# Swapping side chains on a nanobody against a BolA-family protein

The target, a putative BolA-superfamily transcriptional regulator from Gammaproteobacteria: MIEDIKNRLSEHFPDSDITVQGEGSHYDLQVISSAFDGVRPVKRQQMVYAAINDWIRDGALHAVNIKAISPSE

The starting nanobody: QVQLQESGGGLVQAGGSLRLSCAASGTTLSNKDVGWYRQAPGKERELVAGIWSDDSTKYADSVKSRFTISRDNAKNTVYLQMNSLKPEDTAVYYCAAVVIDDTLKFYWGQGTQVTVSS

This is the structural model for those sequences.
């Protein structure tokens, strides 16, 4: 599951640095991408959610913590 | 302080109907992704029906045409109408909502047992 999440996030954020940790249905995600430059925190969460919402909606993921970071921060 | 409370479960004969309710406090369910999930013993939790932020719906193939998900924003409640129940529908049913603000939060209800006898 970790590699699947990394691959999906890389597709949606091509120039990103991605860290995924967790097990089962609970994961911590860190995405460092210039796509977040000047983007408000709630929008960053929405952008990451859009990439993985199929797994969340299907119930494969029960808990996700998202850190969406701009490289300039 | 967000809570989801399921109700409406119980024991029912095959062919019967039940309506599950998921009432929320501490958040509104309008314009949010809300789903009903079920878990039978020894099986993984599966999506039964979802109503998404754009009000589109999705149903598992096994419940299509028998179950209907709906949202009543005035009551801050999401319903699952279950008709033509089968023994294989026996499971604990969970309501879940995704709330996105500065963080993404999942809220799960405690679950309600549905048992369908033949």
């Amino acid at each position: 599951m970790i590699e699947d999440i990394k691959n999906r996030l890389s597709e949606h954020f091509p120039d990103s640095d991605i860290t995924v940790q967790g097990e089962g249905s609970h994961y911590d995600l860190q995405v460092i991408s210039s796509a977040f430059d000047g983007v408000r925190p709630v929008k960053r969460q929405q952008m990451v959610y859009a990439a993985i919402n199929d797994w969340i909606r299907d119930g494969a993921l029960h808990a996700v913590n998202i850190k969406a970071i701009s490289p300039s921060e | 302080q967000v809570q989801l409370q399921e109700s409406g479960g119980g024991l029912v004969q095959a062919g019967g109907s039940l309506r599950l309710s998921c009432a929320a406090s501490g958040t509104t369910l309008s314009n949010k992704d809300v789903g009903w999930y079920r878990q039978a013993p020894g099986k993984e939790r599966e999506l039964v029906a979802g109503i998404w932020s754009d009000d589109s719906t999705k149903y598992a193939d096994s419940v299509k045409s028998r179950f209907t998900i709906s949202r009543d924003n005035a009551k801050n409640t999401v319903y699952l109408q279950m008709n033509s129940l089968k023994p294989e529908d026996t499971a604990v049913y969970y309501c879940a909502a995704v709330v996105i603000d500065d963080t993404l939060k999942f809220y799960w209800g405690q679950g309600t047992q549905v048992t369908v006898s033949s």

The site on the target comprised helical residues from Pro41 to Asp58, a loop containing His62, and a strand from Ala63 to Ile66. Numbering runs sequentially along each chain, without an antibody scheme.

Every structure here was predicted, and every effect was computed from those models rather than measured. Each variant carried one swap and was compared with the template, meaning the best design up to that point.

## D33F

The nanobody's Asp33, in CDR1, hydrogen-bonded to and lay against target Tyr49, and formed a salt bridge with target Arg57. Carrying D33F, the modelled complex appeared far less stable than the template. No reliable pose emerged. Phenylalanine can supply neither polar bond, which probably explained the loss.

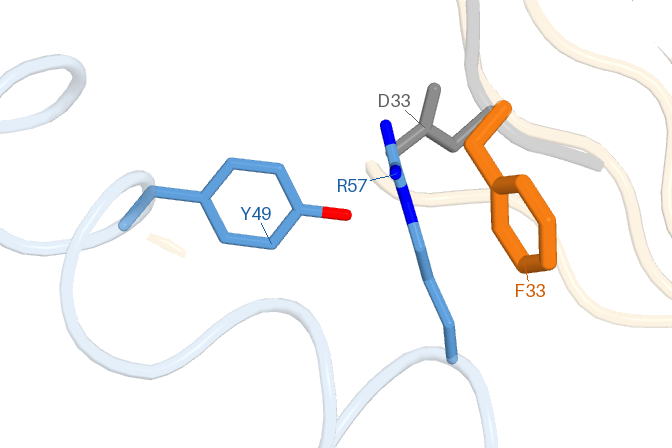
D33F laid onto the template's pose near target Tyr49 and Arg57, with the old side chain gray, the new one orange and target residues blue. Only one of the repeated predictions is pictured each time, with dashes for its possible hydrogen bonds; some don't hold up in repeat predictions, and the text doesn't count them.

## W52Y

Trp52, in CDR2, rested against target Arg57. W52Y sharply reduced predicted binding, and the variant could not be placed with confidence. Tryptophan's broad ring system suits an arginine neighbor, and tyrosine's smaller ring may have covered it too poorly.

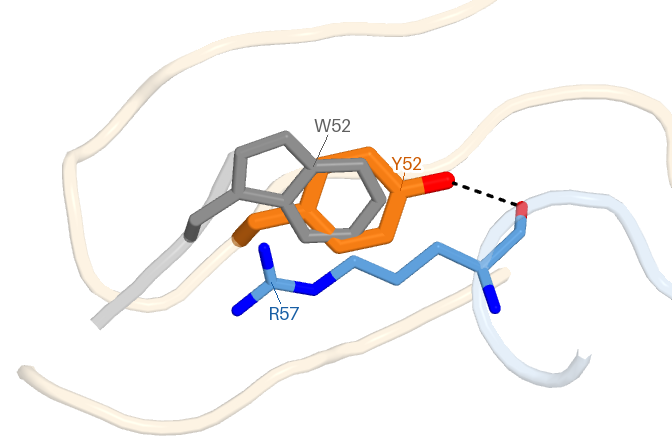
W52Y beside target Arg57.

## D101G

Asp101, in CDR3, only grazed target Pro41, Val42 and Gln45. Under D101G, predicted affinity went up, and this variant became the template. Glycine brushed the same residues, so the contacts did not explain the gain. Removing an unpaired negative charge beside a partly nonpolar surface may have helped.

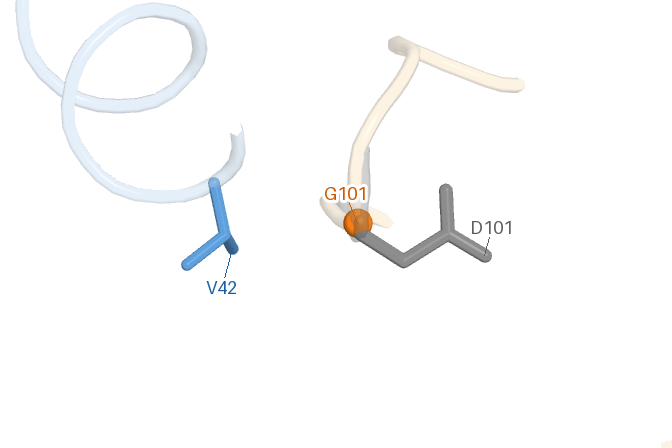
D101G beside target Val42.

## D33G

The template still held Asp33, bonded to target Tyr49 and Arg57. With D33G, the predicted complex looked much less stable and had no dependable pose. Since removing the side chain fared as badly as enlarging it, the missing carboxylate was the likeliest common cause.

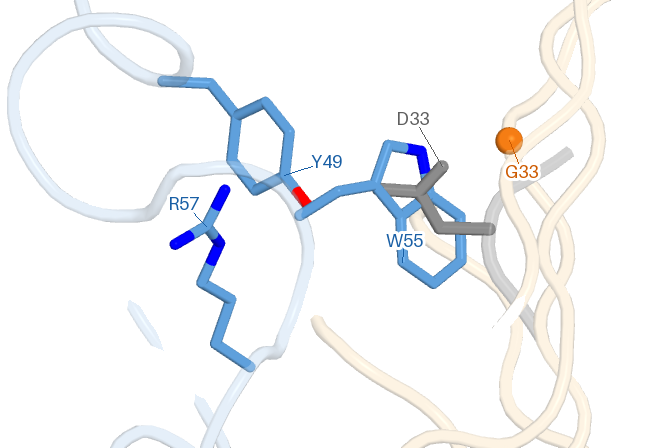
D33G with target Tyr49, Trp55 and Arg57.

## F106L

Phe106, in CDR3, lay against target Ile56, His62, Ala63 and Val64. F106L improved predicted binding and was carried forward. Leucine kept only the Ile56 and His62 contacts. Touching more residues is not always better: a smaller hydrophobic group may have fitted more comfortably between the target's helix and loop.

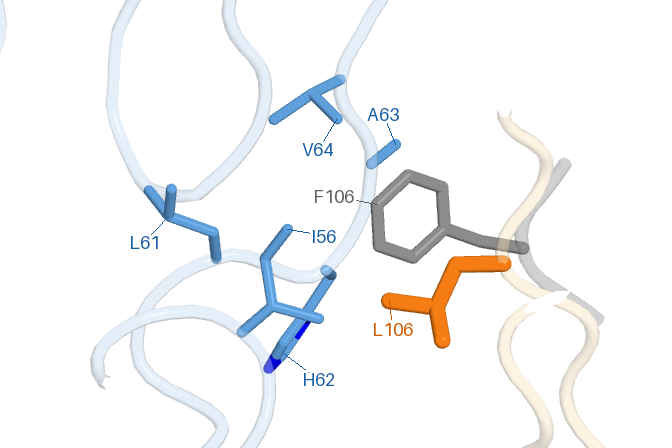
F106L among target Ile56, Leu61, His62, Ala63 and Val64.

## S30R

Ser30, in CDR1, had no lasting contact with the target. Under S30R, predicted affinity held steady, so serine stayed. Even the long arginine found no consistent partner, suggesting that this position lay outside the interface.

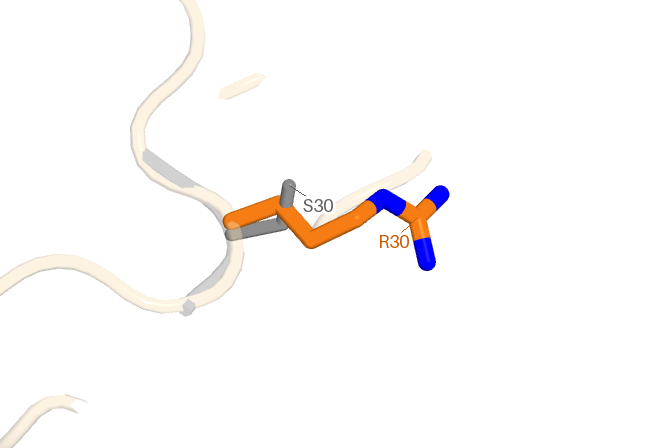
S30R, with no target residue near enough to draw.

## T103V

Thr103, in CDR3, just brushed target Gln45. Carrying T103V, the modelled complex appeared about as stable as the template, which was retained. Valine made the same glancing contact. It resembles threonine in shape, so the hydroxyl apparently contributed little.

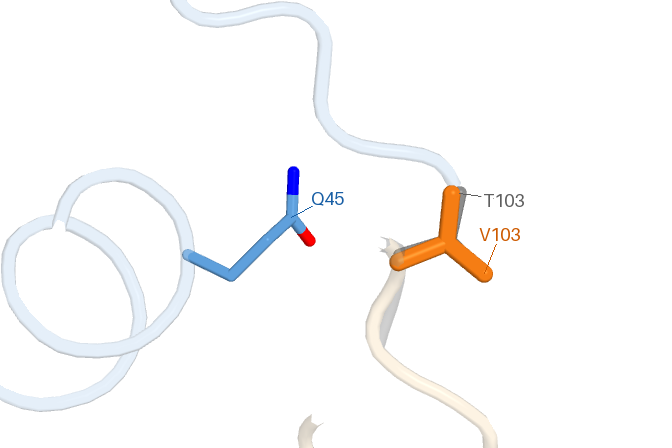
T103V beside target Gln45.

## D102Y

Asp102, in CDR3, sat against target Pro41. D102Y reduced predicted binding and was dropped. Tyrosine also lay against Pro41, and although aromatic rings often pair well with proline, it gained no further partner. The contacts left the decline unexplained, though added bulk or lost charge could have mattered.

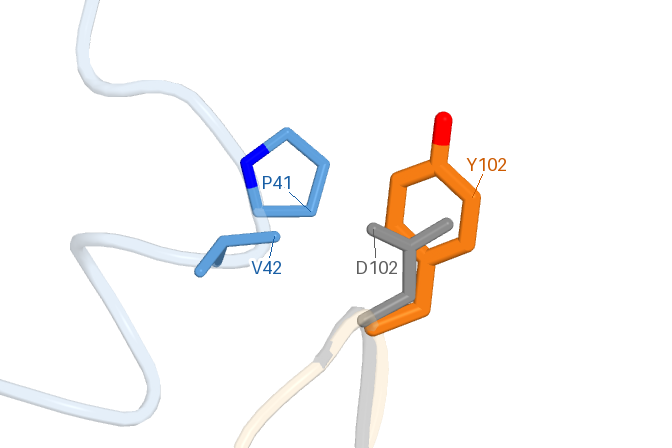
D102Y near target Pro41 and Val42.

## T57L

The nanobody's Thr57, in CDR2, made no consistent contact with the target. Under T57L, predicted affinity hardly moved, and the template stood. Leucine also stayed clear of the target, so its extra hydrophobic surface presumably had nothing to bury against.

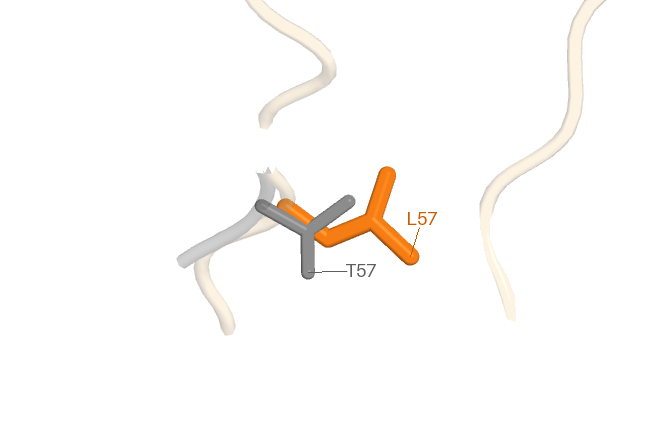
T57L, with no target residue within drawing range.

## L106I

The template's Leu106 rested on target Ile56 and His62. Carrying L106I, the predicted complex appeared more stable, and this variant became the template. Isoleucine touched the same pair. The two side chains are isomers, so branching nearer the backbone may have given a closer fit or steadied CDR3.

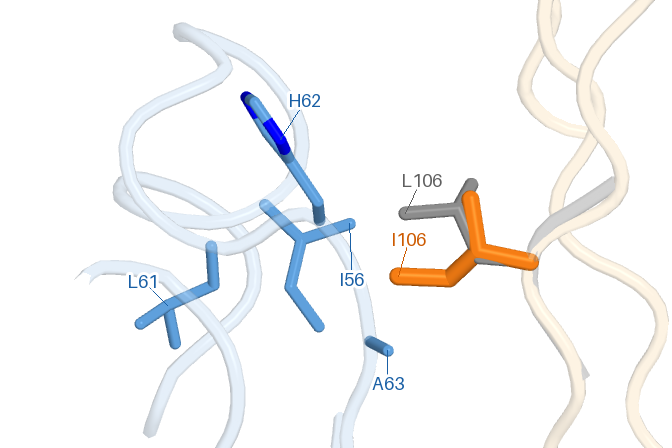
L106I among target Ile56, Leu61, His62 and Ala63.

## L104P

Leu104, in CDR3, made a backbone hydrogen bond to target Gln45 and nestled against target Tyr49 and Ile66. L104P greatly reduced predicted binding and was discarded.

Proline kept both nonpolar contacts and added target Val64, but lost the hydrogen bond. The nanobody's Asp102 backbone bonded to Gln45 instead, and its Thr103 bonded to the Ile66 backbone. Meanwhile, framework Tyr37 no longer lay against target Arg57 and Gly59, and framework Arg45 left target His62. Proline lacks a backbone NH and restricts the chain, so it probably reshaped CDR3 and shifted the whole nanobody.

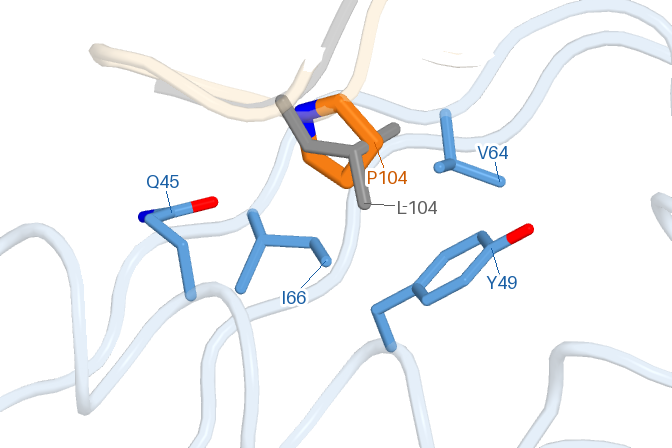
L104P with target Gln45, Tyr49, Val64 and Ile66.

## G101R

The template's Gly101 skimmed target Pro41, Val42 and Gln45. Under G101R, predicted affinity was about the same, and glycine stayed. Arginine touched those residues just as lightly. That so large a side chain was tolerated suggested open space here.

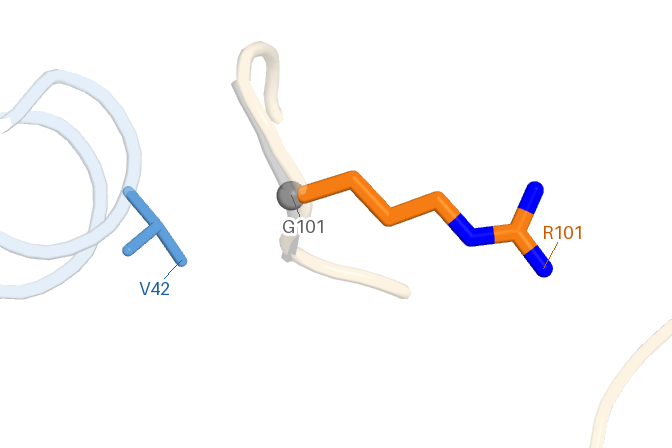
G101R beside target Val42.

## V98L

Val98, in CDR3, sat against target Tyr49. Carrying V98L, the modelled complex appeared less stable, so valine was kept. Leucine still reached Tyr49, but the nanobody's Asp33 stopped packing against that ring, and its Ile100 lost target Gln46. The extra carbon probably crowded a closely fitted cluster.

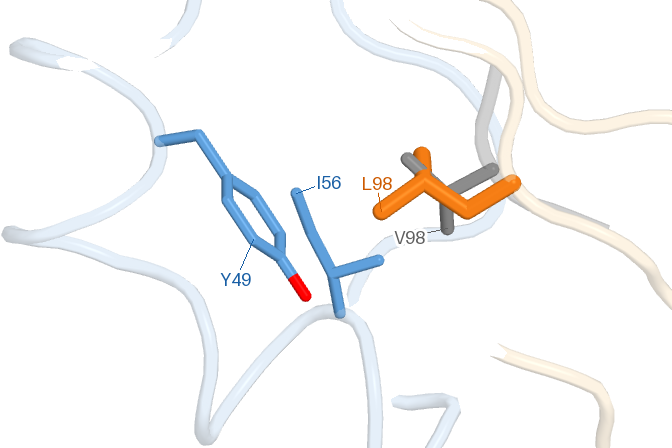
V98L near target Tyr49 and Ile56.

## I106R

The template's Ile106 lay against target Ile56 and His62. I106R cut predicted binding steeply and was not kept. Arginine still touched Ile56 and hydrogen-bonded to the backbones of target Ile56 and Leu61. However, the His62 contact disappeared, as did framework Tyr37's packing against target Arg57. The new bonds probably could not repay the cost of putting a long, charged group in a spot suited to compact hydrophobic ones.

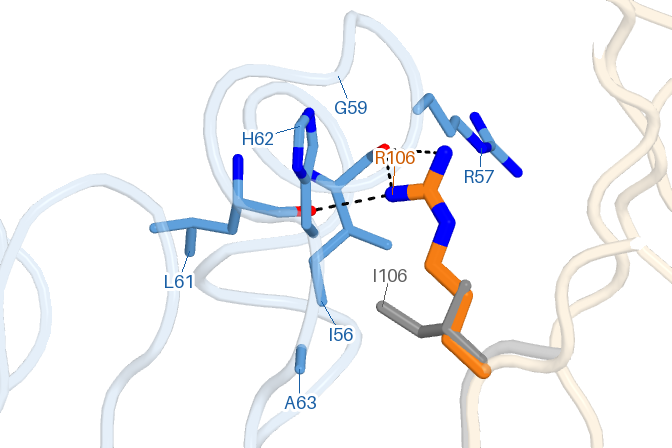
I106R among target Ile56, Arg57, Gly59, Leu61, His62 and Ala63.

## K58N

The nanobody's Lys58, in CDR2, formed a salt bridge with target Asp58. Under K58N, predicted affinity held level, and lysine stayed. Asparagine made no lasting target contact, so the bridge apparently added little, as is common for charge pairs exposed to water.

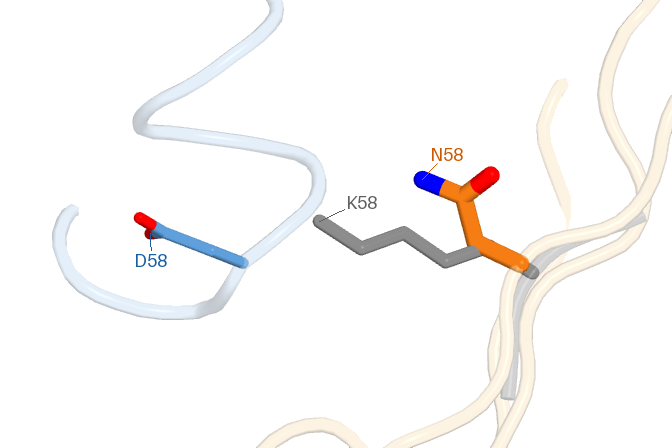
K58N near target Asp58.

## K58V

Another variant replaced the same lysine, the partner of target Asp58, with valine. Carrying K58V, the predicted complex appeared roughly as stable as the template, which again stood. Valine also lost touch with the target. With polar and nonpolar replacements both tolerated, this salt bridge seemed dispensable.

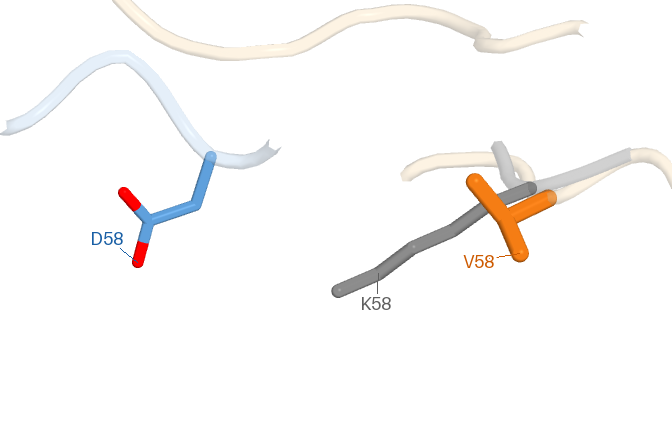
K58V near target Asp58.

## G101T

Gly101 remained at the fringe of target Pro41, Val42 and Gln45. G101T did essentially nothing to predicted binding and was not adopted. Threonine grazed the same residues. Because it restricts the backbone much more than glycine does, flexibility seemed unimportant here.

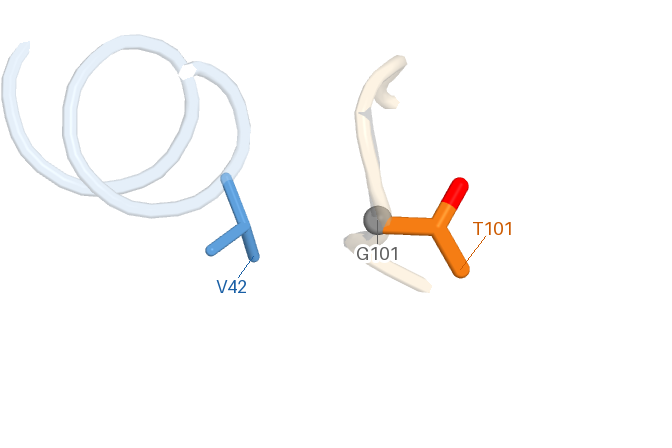
G101T beside target Val42.

## G101N

Asparagine was also tried in place of Gly101, with its faint contacts to target Pro41, Val42 and Gln45. Under G101N, predicted affinity held steady, leaving the template unchanged. Asparagine brushed only Val42 and Gln45. It is close to aspartate in shape but neutral, which supported the idea that the earlier gain came from removing negative charge.

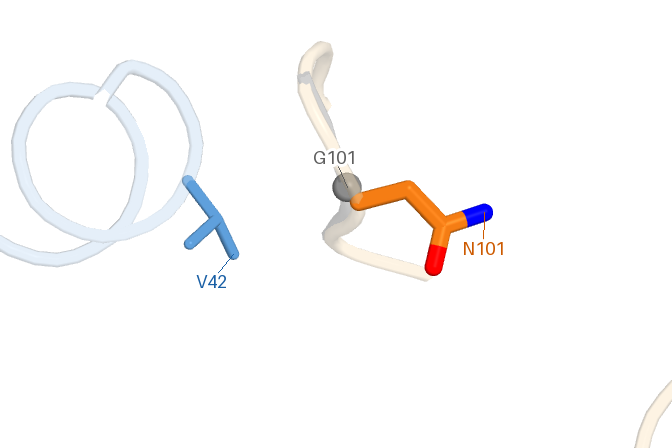
G101N beside target Val42.

## The final design

The best design overall carried D101G and F106I, the latter reached by way of leucine: QVQLQESGGGLVQAGGSLRLSCAASGTTLSNKDVGWYRQAPGKERELVAGIWSDDSTKYADSVKSRFTISRDNAKNTVYLQMNSLKPEDTAVYYCAAVVIGDTLKIYWGQGTQVTVSS

Its predicted binding was far better than that of the starting nanobody, and its interface was modelled with confidence. The framework took part alongside the CDRs: Tyr37 bonded to the backbone of target Arg57, Leu47 lay against target Asp58, and Arg45 and Trp108 met target His62.

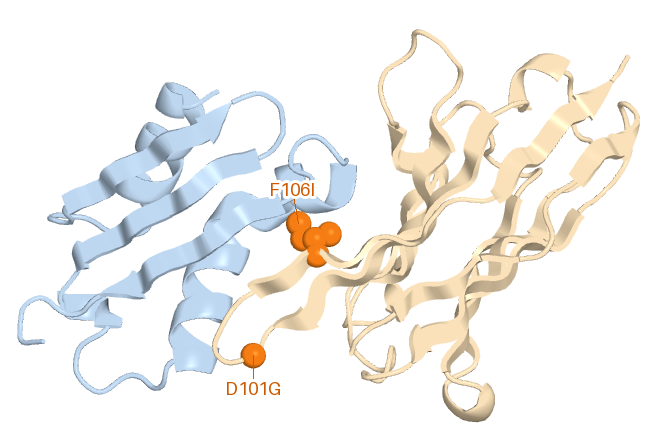
The final complex, with the target pale blue, the nanobody pale orange and the side chains that differ from the start as orange spheres.

## What the predictions favor against this target

The predictions favored a binder built around target Tyr49 and Arg57, with nanobody Asp33 bonding to both and Trp52 covering the arginine. Around Tyr49, they preferred valine to the longer leucine at nanobody position 98, and leucine, with its backbone bond to target Gln45, at 104. Against target Ile56 and His62, position 106 did best with a compact, branched hydrophobic residue: isoleucine, then leucine, then phenylalanine.

Nanobody position 101 accepted every neutral or positive replacement tried, while positions 30, 57, 58 and 103 were indifferent to their swaps. The models argued against losing the carboxylate at 33, shrinking the ring at 52, or using aspartate at 101, tyrosine at 102, proline at 104 or arginine at 106.